Biochemist: This site on Planctomycetia guanine deaminase poses a chemical problem: its small alanines offer little surface to grip, and they lie among charged and polar side chains. How does an antibody Fv hold on?

The target sequence is: MISPTELMKLAINKAKEGIAAGQSPFGCAIALEGKVVAVSHNIVLQTTDVTAHAEVTALRVACQNVGEILLEGAQVATTCEPCPMCAAAIHWSRAGEVYFGATIEDAAEAGFNELRMPAGQLYEVGGSETKLIADVERAACRELFALWKSSGSAISY

The starting Fv is: VH: EVQLVQSGAEVKKPGESLKISCKGSGYTFTKHLIGWVRQMPGKGLEWMGIIFPLLDLIRYSPSFQGQVTISADKSISTAYLQWSSLKASDTAMYYCARIDKVPRGRLVLAYWGQGTLVTVSS VL: QSVLTQPPSVSGAPGQRVTISCTGSSSNIGANTLFHWYQQLPGTAPKLLIYGNNKRPSGVPDRFSGSKSGTSASLAITGLQSEDEADYYCQSSLDSLLDLVFGGGTKLTVL

Co-folded model of the target and the binder:
């Protein structure tokens, strides 16, 4: 098992790479059996794919790297509370634990159009055994939105 | 107007250290990426790496990871490229560039410094 | 192997049209990427000539144009002039957006 803080720091750094490249301020890192198997940022803009959230992207990368469709007992660190789409995708991977720092409310305050279903509520109602752990590196994860707002520049040609 | 002014030409011997500079003006330095490019004599352009001072983010090309250090001093709007121990094969022209974003997160070297010639010989 | 392959040289007479190709390796260059072009006049720093496949910065004449097909790009120069004699480089990024790559460069000779 990798520490939740160590895994989250990888996700945060990847989100910063995404911000530097004009992407949305979201990162996700996945570990399986103590080994990091994916670190991804949001690529919705990069790919013109509305589903290409950091979590979905990281799951696709992890499954390809491992060569399996299931990541039984995996640790997932995501900088922001997963939306219903991402929370469901994580459940289908059979991940054991999900860590997040910022919340859906934090993302909404930053201007993102959030579907307001807390991941914990989805897992409870759906009977998921995936453990959800909030407030992992919360201050640093929230800061990503401020960095994203202050980093933007367009080519002025 | 955006300008990148690099430090002057250097003549060095193998094993010596060196730090060259790239000072940006006419824009908010910390909010833009700075990249470094090597051009060996008579050869093409080679990507070395990037720094984004706002995020304290540095990323090296695999070919240059561990070979050079990229850094910046935000207080004087200056990026640096440095070697701890120069080799004769480091003889080249070195350019800095301000990197701008284009759609879908693609990056372009929009403004270039004048270059710093580094000559390493016995 | 080069990720972006350019011909080493091209030539043309004044007034003619020339094209410079930039062929991307499909294993390293995504179909959704963008290409940029730089002109390096003898003894000078490179300058941005074309960005985003086909856009010209202010001050670049409209006789320079760019295009993209799949993972490859082309720079066209019409009305060739002696001052166009330079090295031309294409540039793109890998799937990791911060990993940039240049083509090998093309020397244009005006006859």
């Amino acid at each position: 098992m990798i520490s939740p803080t160590e895994l989250m720091k990888l996700a945060i750094n990847k989100a910063k790479e995404g911000i530097a490249a004009g992407q949305s301020p979201f990162g996700c890192a996945i570990a399986l059996e103590g080994k990091v198997v994916a670190v991804s940022h949001n690529i919705v803009l990069q790919t013109t794919d509305v589903t290409a959230h950091a979590e979905v992207t990281a799951l696709r990368v992890a499954c390809q790297n491992v060569g399996e469709i299931l990541l039984e007992g995996a640790q997932v660190a995501t900088t922001c509370e997963p939306c219903p789409m991402c929370a469901a995708a994580i459940h289908w991977s059979r991940a054991g634990e999900v860590y997040f720092g910022a919340t859906i409310e934090d993302a909404a305050e930053a201007g993102f159009n959030e579907l307001r279903m807390p991941a914990g509520q989805l897992y409870e109602v759906g009977g998921s055994e995936t453990k959800l752990i909030a407030d992992v590196e919360r201050a640093a994860c929230r800061e990503l939105f401020a960095l994203w707002k202050s980093s933007g520049s367009a080519i002025s040609y | 107007e955006v300008q990148l002014v690099q430090s002057g030409a250097e003549v060095k011997k193998p094993g010596e250290s060196l730090k060259i500079s790239c000072k940006g003006s006419g824009y908010t330095f910390t909010k833009h990426l700075i990249g470094w490019v090597r051009q060996m004599p008579g050869k093409g352009l080679e990507w070395m790496g990037i720094i984004f001072p706002l995020l304290d983010l540095i990323r090296y090309s695999p070919s240059f990871q561990g070979q050079v250090t990229i850094s910046a001093d935000k207080s004087i709007s200056t990026a640096y490229l440095q070697w701890s121990s120069l080799k004769a094969s480091d003889t080249a022209m070195y350019y800095c560039a301000r990197i701008d974003k284009v759609p879908r997160g693609r990056l372009v070297l929009a403004y270039w410094g004048q270059g710093t010639l580094v000559t390493v010989s016995s | 192997q080069s990720v972006l392959t350019q011909p080493p040289s091209v030539s043309g007479a004044p007034g003619q049209r020339v094209t410079i190709s930039c062929t991307g390796s499909s294993s390293n260059i995504g179909a959704n990427t963008l290409f940029h072009w730089y002109q390096q006049l003898p003894g000078t720093a490179p300058k941005l000539l074309i960005y985003g496949n086909n856009k010209r910065p202010s001050g670049v004449p409209d006789r320079f144009s760019g295009s993209k097909s799949g993972t490859s790009a082309s720079l066209a120069i019409t009305g060739l002039q002696s001052e166009d004699e330079a090295d031309y480089y294409c540039q793109s990024s890998l799937d990791s957006l911060l990993d940039l790559v240049f083509g090998g460069g093309t020397k244009l000779t005006v006859l």

Structural biologist: Every structure and outcome here is computed, with nothing measured in a lab. Numbering runs sequentially along each chain. HC and LC mark the antibody's heavy and light chains, and unprefixed residues are the target's.

Biochemist: Take HC D100->F + LC L98->Y. The aspartate has no steady target contact, while the leucine rests against E17, A20 and A21. Is this variant an upgrade or a downgrade?

Structural biologist: A large predicted downgrade, with no reliable bound pose. Tyrosine may crowd the alanines, or losing the aspartate may disturb CDR-H3. The starting design remains our reference, the best so far, on which each variant is built.

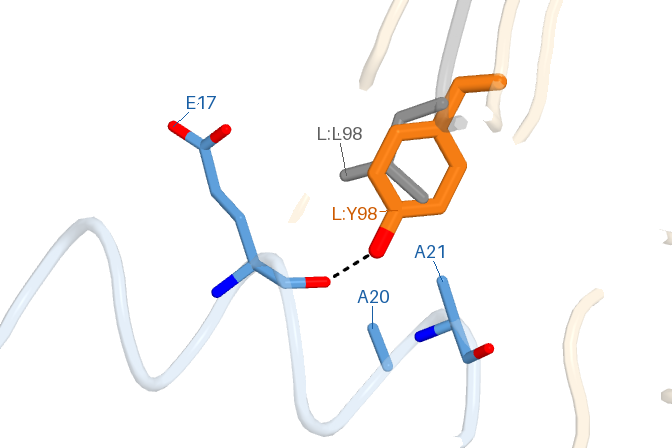
LC L98->Y beside E17, A20 and A21, with the old side chain gray, the new one orange and target residues blue. In every panel, a dashed line is a polar contact in that particular model; a bond that most other predictions lack is treated as absent in the text.

Biochemist: In HC R59->Q + LC L97->F, the arginine sits near K14 and forms a salt bridge with E17, and the leucine touches A21, Q23 and Q46. Is binding preserved?

Structural biologist: No, predicted binding falls sharply, and the Fv cannot be placed confidently. Losing the charge pair is a plausible cause, but so is the bulkier ring.

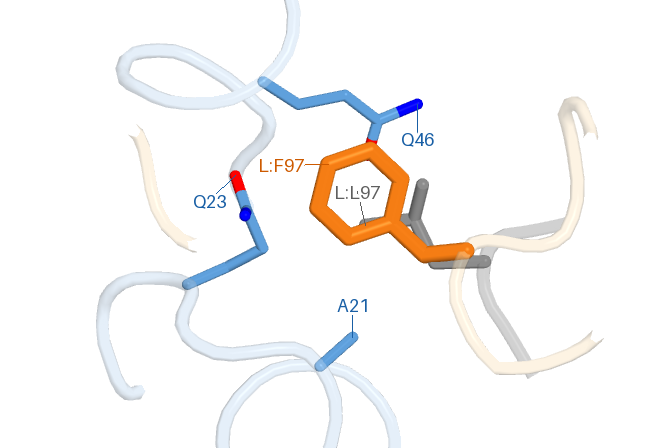
LC L97->F beside A21, Q23 and Q46.

Biochemist: HC L54->Q + HC L57->H replaces CDR-H2 leucines, the first against S150 and S151, the second against E17. Worth it?

Structural biologist: Probably not; binding is predicted to fall steeply. No dependable pose emerges, so I can only infer that polar groups replace this nonpolar packing poorly.

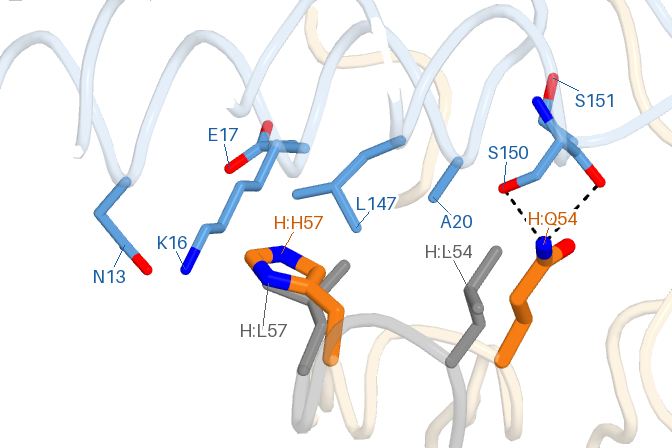
HC L54->Q + HC L57->H near E17, L147, S150 and S151.

Biochemist: HC L57->Y + LC L98->K changes leucines that both meet E17, the latter also A20 and A21. Upgrade or downgrade?

Structural biologist: A severe downgrade in the prediction, again without a trustworthy pose. Lysine could in principle pair with E17, but burying its charge against alanines may be costly, as may the tyrosine's bulk.

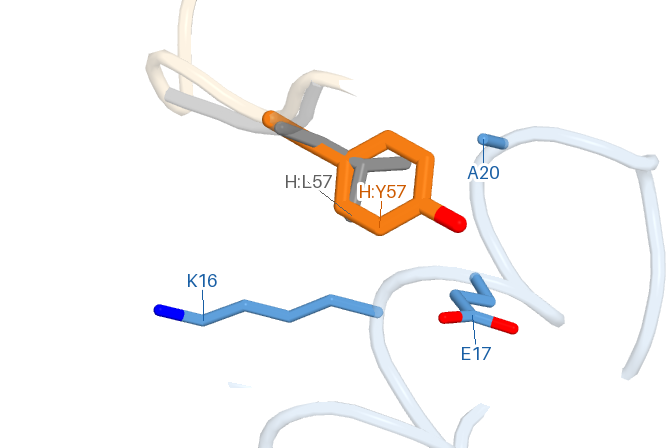
HC L57->Y, laid onto the reference pose, near K16, E17 and A20.

Biochemist: With HC K31->Y + HC V102->W, the lysine only grazes S150 and S151, and the valine has no steady target partner. Does binding hold up?

Structural biologist: No, it's predicted to weaken. Tyrosine lies against S150, tryptophan finds no lasting contact, and A20 trades HC L55 for HC K101. The large rings may be shifting the loops.

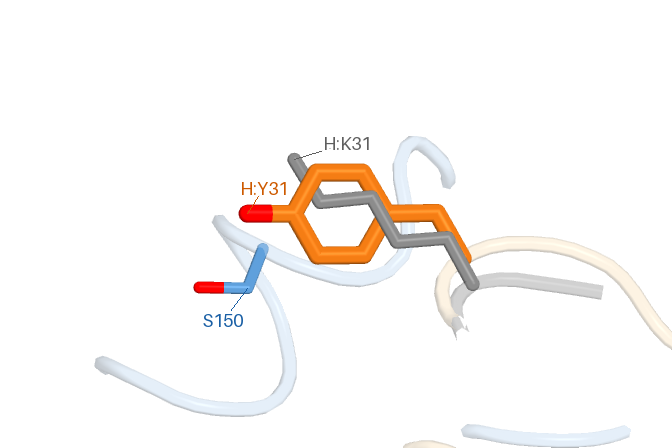
HC K31->Y beside S150.

Biochemist: Consider HC V102->I + LC L97->G, enlarging that valine and removing the side chain that covers A21, Q23 and Q46. Worthwhile?

Structural biologist: Not for binding; little change is expected. Glycine just brushes A21 and Q46, and isoleucine stays unengaged. HC R104 loses its packing with L45 and Q46, but HC R106 gains a hydrogen bond to the Q46 backbone, which may compensate.

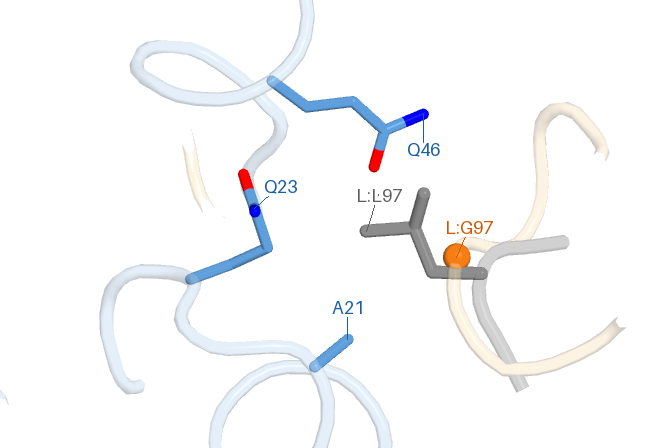
LC L97->G beside A21, Q23 and Q46.

Biochemist: HC V102->I + HC G105->L repeats the isoleucine and replaces a CDR-H3 glycine that skims A21 and Q23. A step up or down?

Structural biologist: Down, as modelled. Neither new side chain settles on the target, and HC K101 loses its hydrogen bond to the I19 backbone. The loop may need glycine's flexibility or small size.

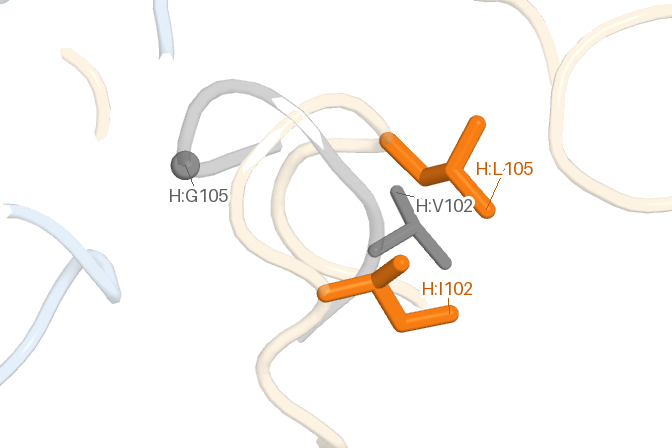
HC V102->I + HC G105->L, with the old binder laid onto the new pose.

Biochemist: In HC F52->M + HC V102->M, the phenylalanine contacts A20 and S151, while the valine lacks steady contact. Is binding preserved?

Structural biologist: Preserved and improved, by prediction, making this the new reference. HC M52 keeps the same partners and HC M102 gains none. Some contacts with K16, I19 and G22 actually disappear, so contacts don't explain the gain. A flexible methionine might fit better than the ring, but neither swap is isolated.

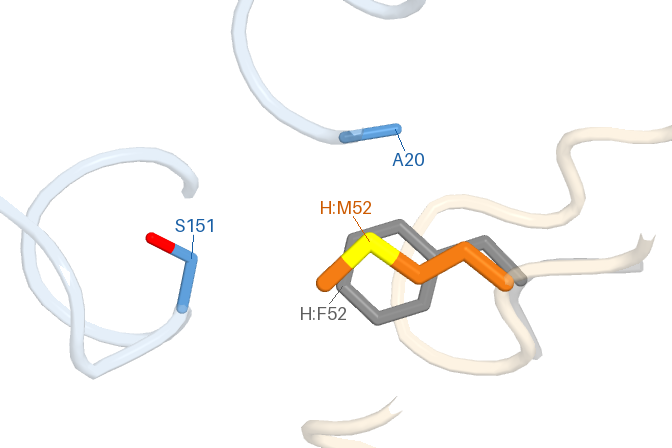
HC F52->M beside A20 and S151.

Biochemist: What about HC P53->A + HC K101->P? The proline has no stable target contact, and the lysine now hydrogen-bonds to S153. Worth it?

Structural biologist: Probably, yes. A gain in binding is predicted, and both swaps join the reference. HC P101 only grazes A21 and S153, but HC L54 reaches L147 and HC L55 regains K16, while LC L98 leaves the alanines. Changing where the loops are rigid may seat CDR-H2 better.

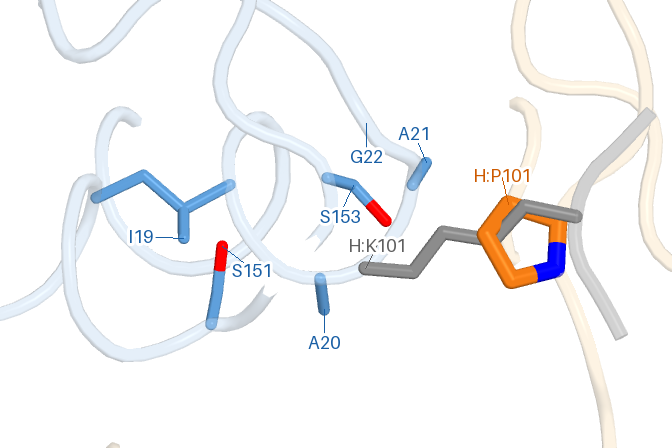
HC K101->P near A21, G22 and S153.

Biochemist: HC L54->G + HC L57->Y replaces one leucine lying against L147 and S150 and another against E17. Upgrade or downgrade?

Structural biologist: A large computed downgrade. Tyrosine adds a hydrogen bond to E17, but glycine scarcely reaches L147. The new bond probably cannot repay the lost packing, and the ring may carry its own cost.

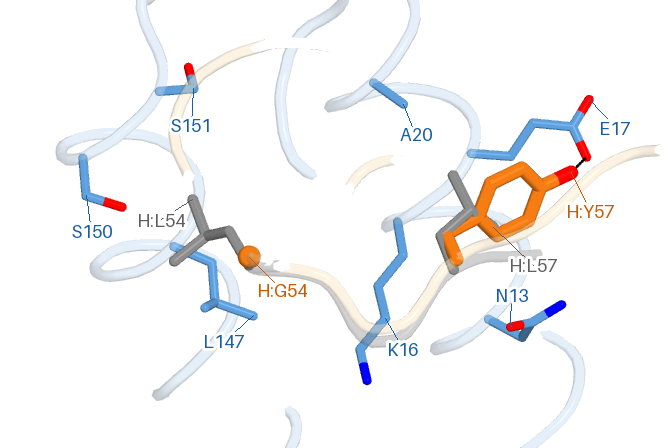
HC L54->G + HC L57->Y near E17, L147 and S150.

Biochemist: For HC L33->S + HC P101->V, the leucine sits against A20, and the proline brushes A21 and S153. Is binding preserved?

Structural biologist: Yes, essentially preserved in the prediction, so the reference stays. Serine makes only glancing contact with A20, while valine settles against A21. A small loss and a small gain may cancel.

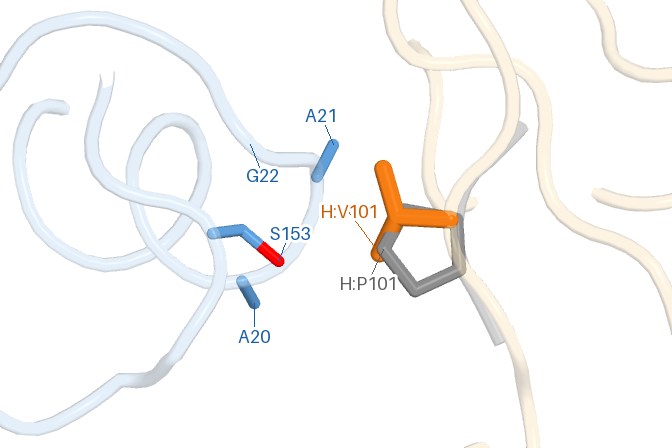
HC P101->V near A20, A21, G22 and S153.

Biochemist: Now HC K31->N + HC R106->F + HC V108->A. The lysine rests on S150, the arginine skims Q46, and the valine has no steady target contact. Worth making?

Structural biologist: Probably, yes. Predicted binding improves, and this becomes the reference. Asparagine hydrogen-bonds to the S150 backbone, phenylalanine lies against Q46, and alanine remains unengaged. The HC R104 backbone also gains a hydrogen bond to Q23. A short amide and a flat ring plausibly secure both flanks of the site, though no swap can be credited alone.

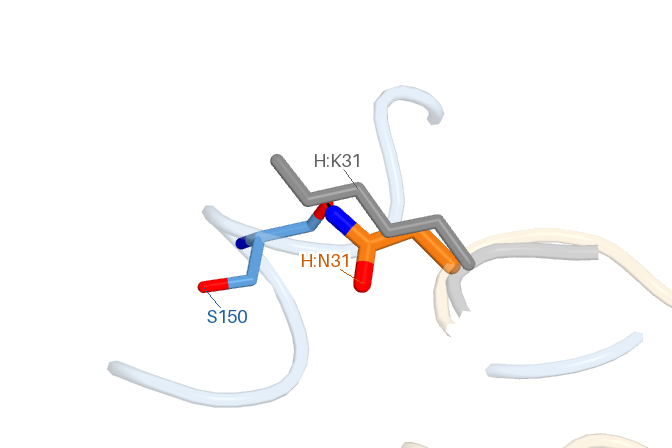
HC K31->N beside S150.

Biochemist: In HC P101->L + HC R104->G, the proline touches G22. The arginine lies along L45, Q46 and T48, hydrogen-bonding to the Q46 backbone and, through its own backbone, to Q23. Better or worse?

Structural biologist: Far worse, as predicted. Leucine covers A21 and G22, but glycine makes no lasting contact, and HC F106 loses its packing with Q46. The long arginine probably braces this part of the loop.

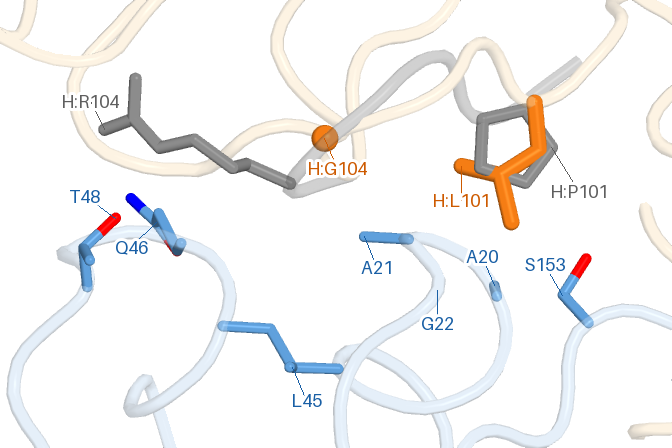
HC P101->L + HC R104->G near A21, G22, L45, Q46 and T48.

Biochemist: HC L57->F + HC F106->H replaces the leucine on E17 and the ring on Q46. Does binding hold?

Structural biologist: No, it's expected to drop greatly. The new phenylalanine touches E17 and A20, but histidine hardly meets Q46, and HC R104 loses its hold there. That loosening may be responsible, although every variant with a ring at HC position 57 fares badly.

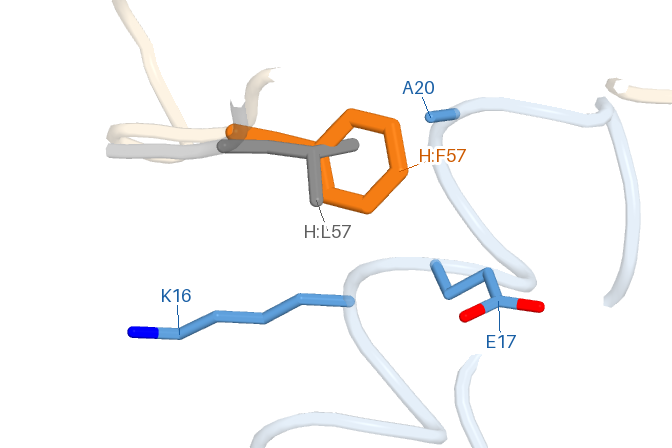
HC L57->F near K16, E17 and A20.

Biochemist: HC L54->I + HC R104->G reshapes the leucine against L147, S150 and S151 and removes the arginine along L45, Q46 and T48. Worth it?

Structural biologist: Probably not; binding is predicted to fall. Isoleucine only brushes L147 and S150, perhaps because it branches closer to the backbone. Glycine loses the arginine's packing but here keeps the backbone bond to Q23, which may help explain a milder loss than in the earlier variant with this swap.

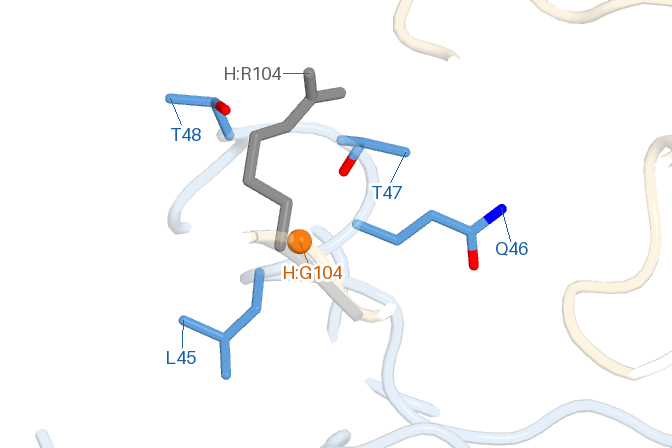
HC R104->G beside L45, Q46, T47 and T48.

Biochemist: In HC M102->I + LC T33->I + LC L97->G, only the leucine has steady target contacts, with A21, Q23 and Q46. Upgrade or downgrade?

Structural biologist: A predicted downgrade. None of the new residues holds the target, and HC R104 loses packing with Q46. This glycine is tolerated in the earlier background, possibly because HC R106 supplies a hydrogen bond that phenylalanine's side chain cannot. Either isoleucine could also contribute.

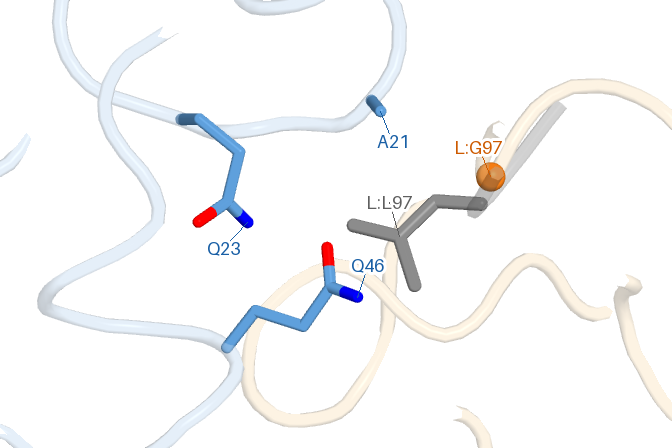
LC L97->G beside A21, Q23 and Q46.

Biochemist: Which design comes out best?

Structural biologist: The one carrying HC K31->N + HC F52->M + HC P53->A + HC K101->P + HC V102->M + HC R106->F + HC V108->A, with LC unchanged. It is predicted to bind far better than the start, with a confidently modelled interface.

Its sequence is: VH: EVQLVQSGAEVKKPGESLKISCKGSGYTFTNHLIGWVRQMPGKGLEWMGIIMALLDLIRYSPSFQGQVTISADKSISTAYLQWSSLKASDTAMYYCARIDPMPRGFLALAYWGQGTLVTVSS VL: QSVLTQPPSVSGAPGQRVTISCTGSSSNIGANTLFHWYQQLPGTAPKLLIYGNNKRPSGVPDRFSGSKSGTSASLAITGLQSEDEADYYCQSSLDSLLDLVFGGGTKLTVL

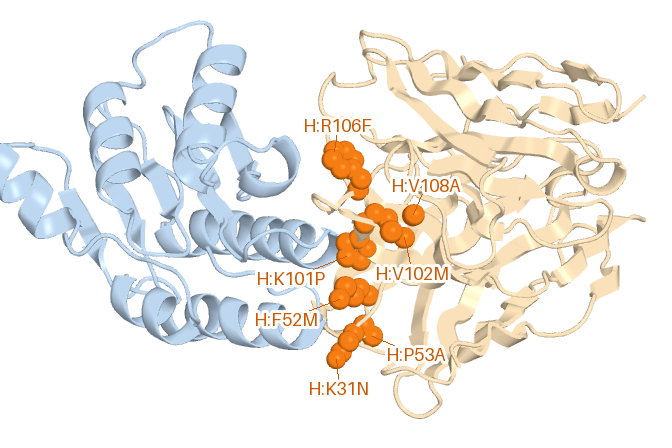
The final complex, with the target pale blue, the binder pale orange and side chains that differ from the start as orange spheres.

Biochemist: So what does this target want from a binder?

Structural biologist: The predictions favor nonpolar, nonaromatic side chains against its helices: HC M52, HC L54 and HC L55 across A20, L147 and their neighbors, and HC L57 and LC L98 against E17, whose charge HC R59 pairs with. Around Q46 they favor the long HC R104, the aromatic HC F106 and the aliphatic LC L97. Hydrogen bonds from HC N31 to the S150 backbone and from the LC D95 backbone to Q46 complete the edges.

They argue against rings at HC position 57, shortening HC L54 or HC R104, enlarging HC G105, and putting tyrosine or lysine at LC position 98. Those swaps all come in combinations, so each warning is an inference. Overall, the predictions favor keeping the existing packing over trading it for a new contact.